Engineer: The target is a spore coat protein from Bacillota: MLTDQERMNNALKEMLFNEDLMAKKYAAMAQQITDPKIKTMIQNMEQTTRNHYGALSQKMGALGIV

The starting antibody Fv is: VH: QVQLLQSGAELVRPGASVTLSCKASGYTFTDYAIHWVKQTPVRGLDWIGAFHPDSPNPASNQKVKGRAILTADKSSSTAYMELRSLTSEDSAVYYCTRRNIIRFSDVWGTGTTVTVSS VL: DVLMTQTPLSLPVSLGGQASISCRSSQSLVGSQGHSFLEWYLQKPGQSPKLLIYKASDRASGVPDRFSGSGSGTDFTLKISRVETEDLGVYYCFQTFMRHRTFGGGTKLEIK

Predicted starting complex, target first:
């Protein structure tokens, strides 16, 4: 059985899984878009999502969550 | 480009200690945990533990199997594993590997062979 | 500790054939948000292990689509289609659900 800390750590890892999934979806969507204004908007959304992933991952590392 | 360079083979006596090193290059050392894995022909791969170089209290946040002590030196980008009170059961190849929490790629060292002879 | 049981221990295959490797865990590896904390590794002869699959079914970077992972909970499968000589080695499943991570015992893929 997981401790409370292990449950919290796994929940945070699943948030990173979700951020990774969203970034992949934005990237795939951008490849399908031909309108340059919409394509750029989606690429910016992908980058924002990847920045959130990086920030959360760095904080988790500093807390010793591996 | 990203590399984990492991220290050379060790021949040690039962009861002694050994410290294995894993020098990282090609990435920001403090961004990733270093994991250690033991390999023997009989039992295959056995996860030992992990240590994040940026963790303020890493020993209290990790379970380390057996008598292994994990540390890191940020200034040299080197992770260490000390194995204490060695027995013949500790004879194995030991790998270090860099993992992010969840990543679609990994980097492994080439392994360090430890031989404990009585 | 989570016990990871792989079958078979040795798997002879023909080149171009298909291989199927089973991994069973002694407890569920599913997190509260539905993700499976299960990975597959390949260790080729004379090399270090390398990640193939994470989250039970997602291929690592550079892994061909001949490799597919499936399953959830306690039963997981790695399938390899059109087996090539580059696929030979020992395959390990690995759980990251518990803090103390554990590998399966390994499955050696070899040519008939």
């Amino acid at each position: 059985m997981l401790t409370d800390q292990e449950r919290m750590n796994n929940a945070l890892k699943e948030m990173l899984f979700n951020e990774d999934l969203m970034a992949k979806k934005y990237a795939a969507m951008a490849q399908q878009i031909t309108d340059p204004k919409i394509k750029t908007m989606i690429q910016n959304m992908e980058q924002t999502t990847r920045n959130h992933y990086g920030a959360l991952s760095q904080k988790m590392g500093a807390l010793g969550i591996v | 480009q990203v590399q984990l360079l492991q220290s050379g083979a060790e021949l040690v006596r039962p009861g002694a200690s050994v410290t294995l090193s894993c020098k990282a290059s090609g990435y920001t050392f403090t961004d990733y945990a270093i994991h250690w894995v033991k390999q023997t022909p009989v039992r295959g791969l056995d996860w030992i533990g992990a240590f994040h170089p940026d963790s303020p209290n890493p020993a209290s946040n990790q379970k380390v199997k057996g008598r292994a002590i994990l540390t890191a030196d940020k200034s040299s980008s080197t992770a260490y594993m000390e194995l204490r009170s060695l027995t013949s059961e500790d004879s194995a190849v030991y790998y270090c590997t860099r993992r992010n929490i969840i990543r679609f790629s990994d980097v492994w060292g080439t392994g360090t062979t430890v031989t404990v002879s009585s | 500790d989570v016990l990871m049981t792989q079958t078979p221990l040795s798997l002879p295959v023909s080149l171009g054939g298909q291989a199927s490797i089973s991994c069973r865990s002694s407890q569920s590896l599913v997190g509260s948000q539905g993700h499976s904390f299960l990975e597959w590794y390949l260790q080729k002869p004379g090399q270090s292990p390398k990640l193939l699959i994470y989250k039970a079914s997602d291929r690592a970077s550079g892994v061909p689509d001949r490799f597919s992972g499936s399953g959830s909970g306690t039963d997981f499968t790695l399938k390899i289609s059109r087996v090539e000589t580059e696929d030979l080695g020992v395959y390990y499943c690995f759980q990251t659900f518990m803090r103390h991570r554990t590998f399966g015992g390994g499955t050696k893929l070899e040519i008939k």

Analyst: All structures and binding outcomes here are computed predictions, not laboratory measurements.

Engineer: Numbering each chain sequentially, the first design has VH I102V and VL F37Y. Both original residues touch target Phe17, and VL Phe37 also meets target Asn10, Lys13 and Glu14. Does the pair strengthen binding?

Analyst: No, predicted binding gets much weaker. No reliable pose emerges, so neither mutation can be singled out.

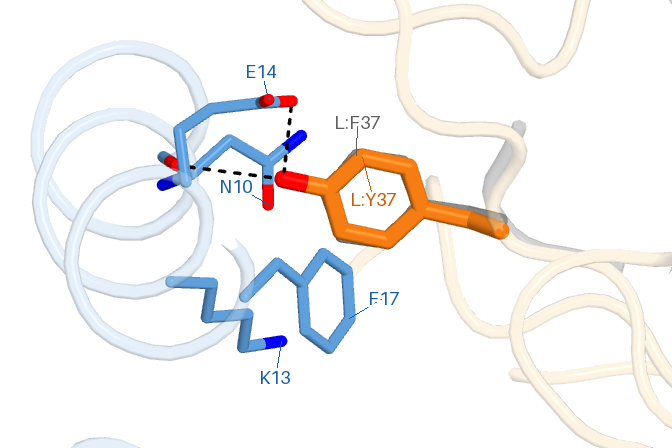
VL F37Y, old side chain gray and new orange, with target Asn10, Lys13, Glu14 and Phe17 in blue. These views use one predicted model apiece and draw its polar contacts as dashes; a bond that most other predictions lack is treated as absent in the text.

Engineer: VH I102Y changes that same Phe17 contact, while VL T96S replaces a residue grazing target Asn10 and Lys13. Do they help or hurt?

Analyst: Neither, in the prediction. VH Tyr102 lies against target Leu16 and Asp20, and VL Ser96 stays peripheral. VH Ile101 trades target Lys13, Leu16 and Met60 for Ser57, so gains and losses may cancel.

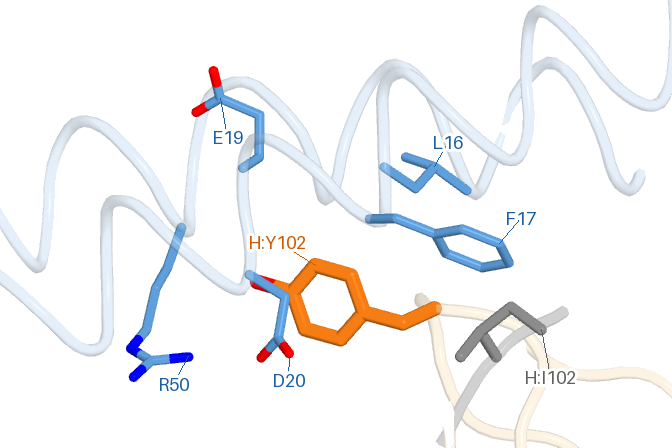
VH I102Y with target Leu16, Phe17, Glu19, Asp20 and Arg50.

Engineer: VH Ala50 rests on target Val66, and VL Gly31 skims target Glu14. Where does VH A50T with VL G31L stand against the start?

Analyst: Behind it in predicted binding. VL Leu31 reaches target Asn10, Ala11 and Glu14, but its loop loses two hydrogen bonds while gaining one, and VH Thr50 hardly meets Val66. Added bulk may disturb either site.

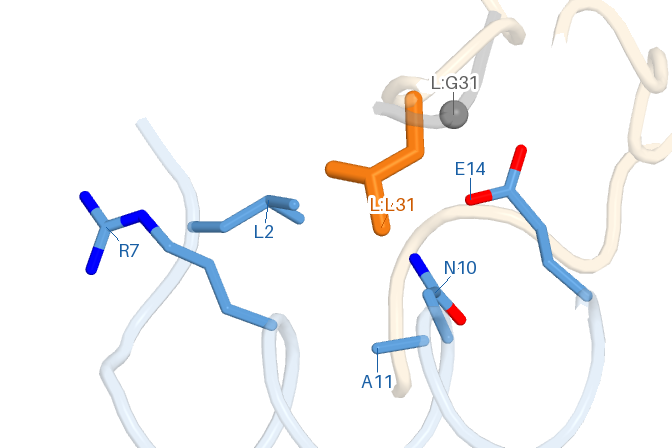
VL G31L with target Leu2, Arg7, Asn10, Ala11 and Glu14.

Engineer: VL Gln27 brushes target Met1, while VL Arg99 holds target Glu6 through packing and a backbone hydrogen bond. Are VL Q27R and R99D likely to make the binder stickier?

Analyst: No, it is predicted to be unchanged. VL Arg27 remains marginal. VL Asp99 puts like charge beside Glu6 but keeps the packing and backbone bond, which may matter more than charge.

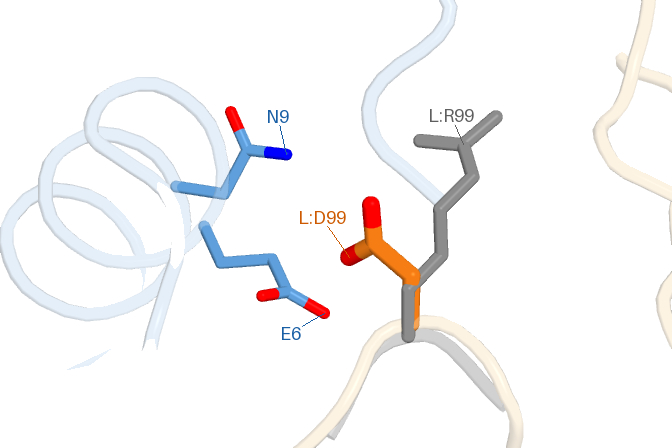
VL R99D with target Glu6 and Asn9.

Engineer: VL Phe97 sits against target Leu2, and its backbone bonds to target Asn10. Does VL F97I compromise binding?

Analyst: No, it is a predicted improvement and becomes the best design so far. Both contacts persist, while VH Ile101 loses target Lys13. The smaller, branched hydrophobe may fit better beside Leu2, though the contacts alone don't explain the gain.

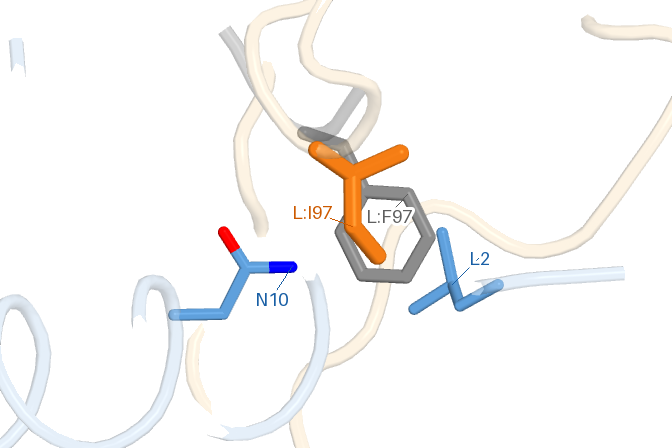
VL F97I with target Leu2 and Asn10.

Engineer: Building on that, VH S55G replaces a serine lightly touching target Gly61, Ala62 and Gly64. Is binding preserved, improved or reduced?

Analyst: Preserved, as modelled. Glycine makes the same faint contacts, and VH Pro56 picks up target Leu63. The serine side chain seems dispensable, but ties are not carried forward.

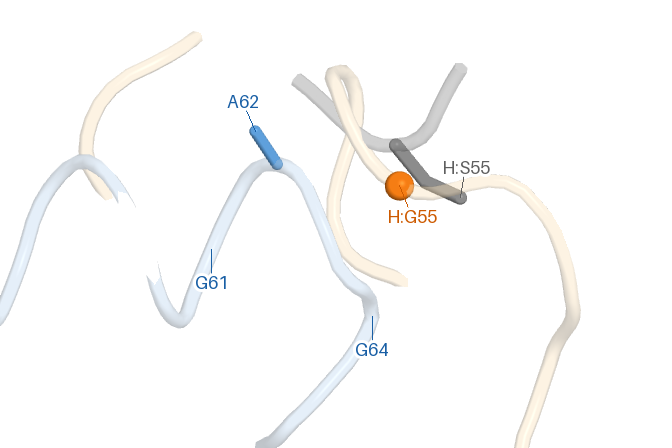
VH S55G with target Gly61, Ala62 and Gly64.

Engineer: VH His35 grazes target Val66. VL Gln33 lies against target Glu14 and hydrogen-bonds to it, to Asn18 and to the Ala11 backbone. Do VH H35W and VL Q33Y strengthen binding?

Analyst: No, predicted binding stays about the same. VH Trp35 still only grazes Val66. VL Tyr33 keeps just the backbone bond to Glu14 but covers target Ala11, Glu14 and Met15, perhaps offsetting the lost bonds.

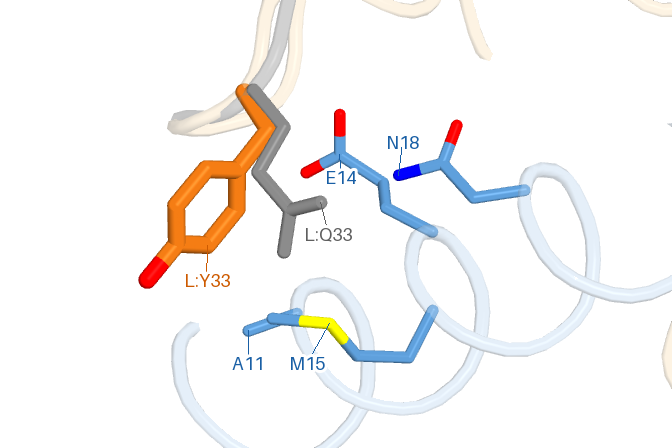
VL Q33Y with target Ala11, Glu14, Met15 and Asn18.

Engineer: In the best design so far, VH Ile102 contacts target Tyr53 and VL Met98 contacts target Leu2. Do VH I102P and VL M98T help or hurt?

Analyst: They help in the prediction, and both are kept. VH Pro102 retains Tyr53, VL Thr98 only brushes target Leu2 and Glu6, and VH Ile101 regains target Lys13. Proline may stiffen CDR-H3 usefully, but either mutation could be responsible.

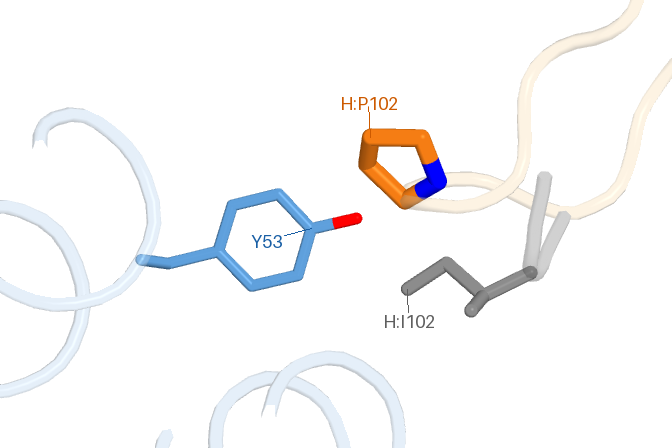
VH I102P with target Tyr53, the old binder laid onto the new pose.

Engineer: VL Q33N shortens the residue bonding to target Ala11, Glu14 and Asn18. VL F37K replaces the ring against target Asn10, Lys13, Glu14 and Phe17. Where does this design stand?

Analyst: Far behind the best design so far in predicted binding, with no trustworthy pose. Swapping a ring for positive charge near Lys13 could be costly, though the mutations cannot be separated.

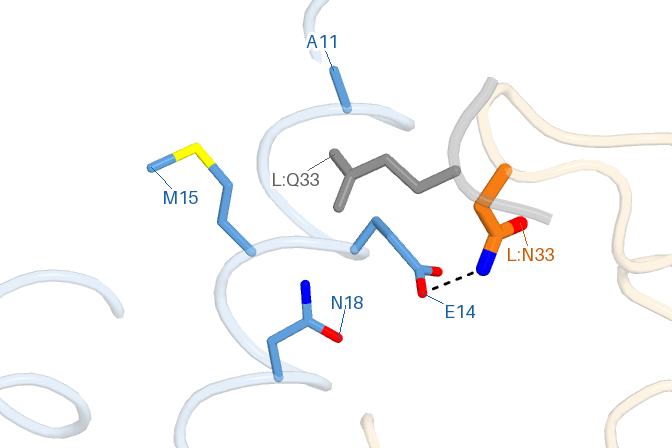
VL Q33N with target Ala11, Glu14, Met15 and Asn18.

Engineer: VH Asp54 skims target Gln58, Gly61 and Ala62, and the VL Ser32 backbone bonds to target Glu14. Are VH D54L and VL S32D likely to make the binder stickier?

Analyst: No, expected binding is unchanged. VH Leu54 settles on Ala62, and VL Asp32 keeps the backbone bond while adding a salt bridge to target Arg7. Surface salt bridges often barely repay the cost of shedding water, which may apply here.

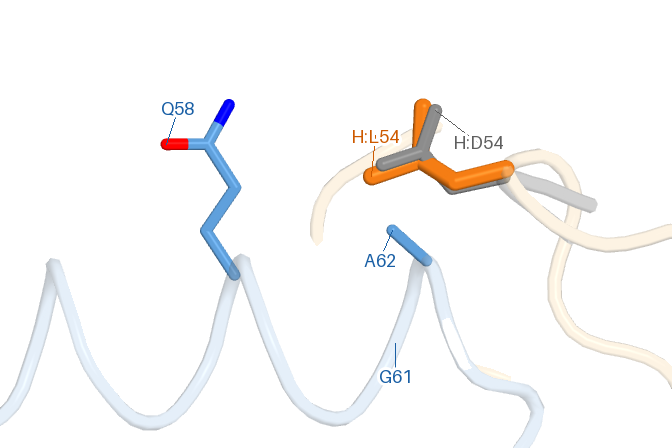
VH D54L with target Gln58, Gly61 and Ala62.

Engineer: Does VH D54L alone, replacing that loosely touching aspartate, compromise binding?

Analyst: No, it is predicted to match the best design so far. Leucine again meets target Ala62, apparently too small a gain to matter. Omitting VL S32D makes no evident difference.

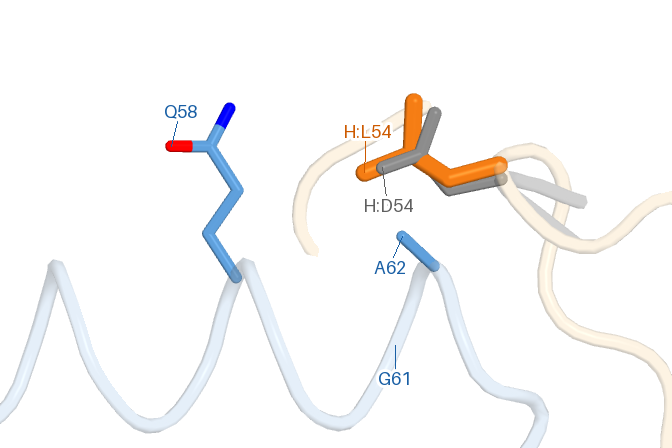
VH D54L beside target Gln58, Gly61 and Ala62.

Engineer: VL Gln33 and His35 both hydrogen-bond to target Glu14 and Asn18, and the histidine also touches target Phe17. Is binding preserved, improved or reduced following VL Q33M and H35Y?

Analyst: Preserved, by prediction. VL Met33 lies on target Glu14 and Met15, while VL Tyr35 keeps Phe17 and the Asn18 bond. Both backbone bonds to Glu14 survive, which may explain the tolerance.

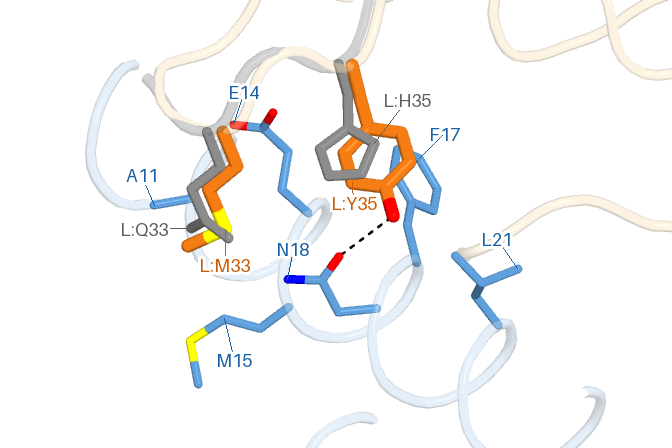
VL H35Y and Q33M with target Ala11, Glu14, Met15, Phe17, Asn18 and Leu21.

Engineer: Now VH D54L, at that same light contact, comes with VH R103G, whose arginine has no stable target contact. Do they strengthen binding?

Analyst: Yes, predicted binding strengthens, and both carry forward. VH Leu54 meets target Gln58 and Ala62, and VH Gly103 grazes target Phe17. VH Asn100 gains a bond to target Tyr53, and VH Ile101 trades target Lys13 for Met60. Since D54L alone ties, R103G seems necessary, perhaps letting CDR-H3 resettle, although the two may cooperate.

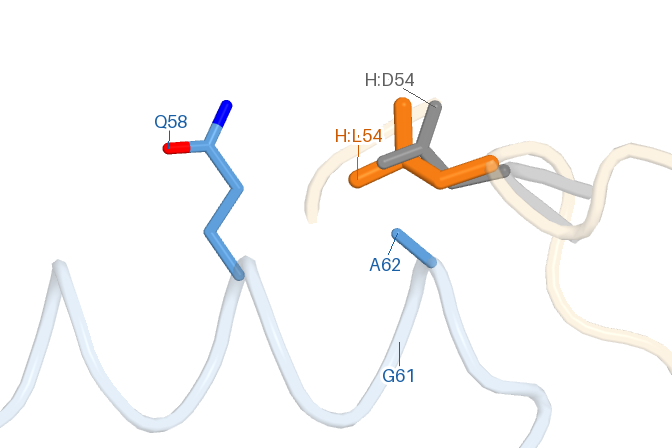
VH D54L near target Gln58, Gly61 and Ala62.

Engineer: VH Ala33 rests on target Val66, and VH Phe104 now lies against target Phe17, Asp20 and Tyr53. Do VH A33G and F104Y help or hurt?

Analyst: Neither, as computed. Both positions lose steady contact. VH His35 and Ala50 take up Val66, possibly compensating, but the contacts don't explain why losing the ring's packing is tolerated.

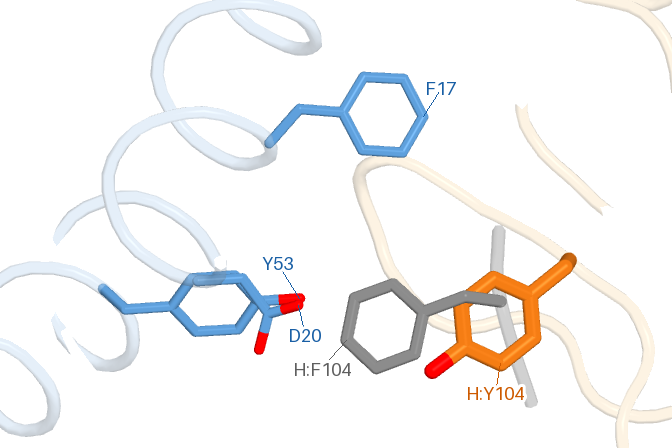
VH F104Y with target Phe17, Asp20 and Tyr53.

Engineer: VL Gly31 skims target Glu14, and VL Gln33 bonds to target Ala11, Glu14 and Asn18. Where does VL G31A with Q33A stand?

Analyst: Level with the best design so far in predicted binding. Both alanines touch Glu14, the backbone bond remains, and VL Ser32 adds another bond to it. The glutamine side chain appears replaceable.

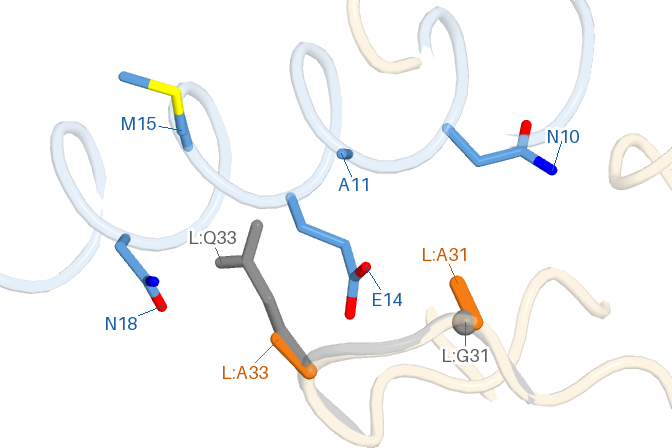
VL Q33A and G31A with target Asn10, Ala11, Glu14, Met15 and Asn18.

Engineer: VL Phe37 sits against target Asn10, Lys13 and Glu14. VL Arg101 bonds to the target Val66 backbone, close to the like-charged Lys13. Are VL F37Y and R101T likely to make the binder stickier?

Analyst: No, it is predicted to be far less sticky. VL Tyr37 hydrogen-bonds to Glu14 but packs only against Asn10, and VL Thr101 loses contact. The hydroxyl may displace the ring, and the lost Val66 bond may also count.

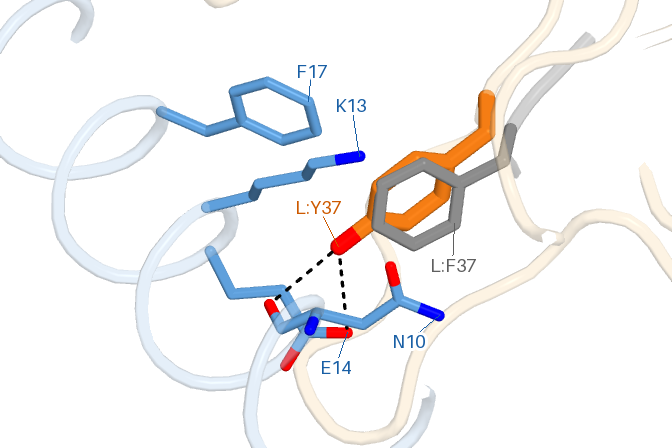
VL F37Y with target Asn10, Lys13, Glu14 and Phe17.

Engineer: VH Leu54 touches target Gln58 and Ala62, and VL Ser32 has its backbone bond to target Glu14. Do VH L54I and VL S32D compromise binding?

Analyst: No, modelled binding matches the best design so far. VH Ile54 covers target Gly61 and Ala62, seemingly an even trade, and the VL Asp32 salt bridge to target Arg7 again brings no evident benefit.

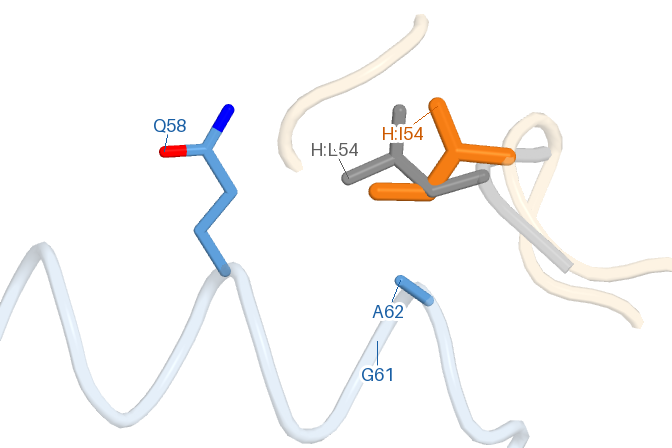
VH L54I with target Gln58, Gly61 and Ala62.

Engineer: Which design is best overall?

Analyst: The one with VH D54L, I102P and R103G plus VL F97I and M98T, predicted to bind far better than the start: VH: QVQLLQSGAELVRPGASVTLSCKASGYTFTDYAIHWVKQTPVRGLDWIGAFHPLSPNPASNQKVKGRAILTADKSSSTAYMELRSLTSEDSAVYYCTRRNIPGFSDVWGTGTTVTVSS VL: DVLMTQTPLSLPVSLGGQASISCRSSQSLVGSQGHSFLEWYLQKPGQSPKLLIYKASDRASGVPDRFSGSGSGTDFTLKISRVETEDLGVYYCFQTITRHRTFGGGTKLEIK

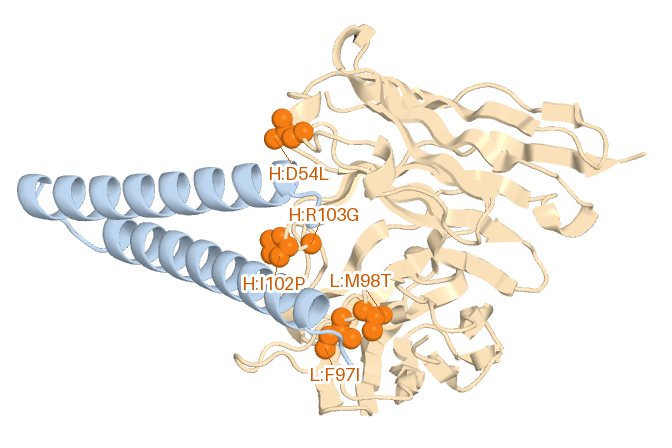
The final complex, target pale blue and binder pale orange, with mutated side chains as orange spheres.

Engineer: What does this target want from a binder?

Analyst: The predictions favor backbone hydrogen bonds from VL positions 32 to 35 around target Glu14, with latitude in the side chains at 32, 33 and 35. They favor VL Phe37 against target Asn10, Lys13 and Glu14, and VL Ile97 beside target Leu2, the only mutation that improves on its own. The VL 99 backbone holds target Glu6, and VL Arg101 holds target Val66.

In VH, they favor hydrophobic Ile101 on target Leu16, Met60 and Val66, Pro102 among target Lys13, Leu16, Phe17 and Tyr53, and glycine at 103. Polar VH Asn100 bonds to target Tyr53, and either leucine or isoleucine suits VH 54.

They argue most against replacing VL Phe37: every design doing so fares far worse, though each carries a second mutation. They also disfavor VH A50T combined with VL G31L, and give no reward for a salt bridge to target Arg7.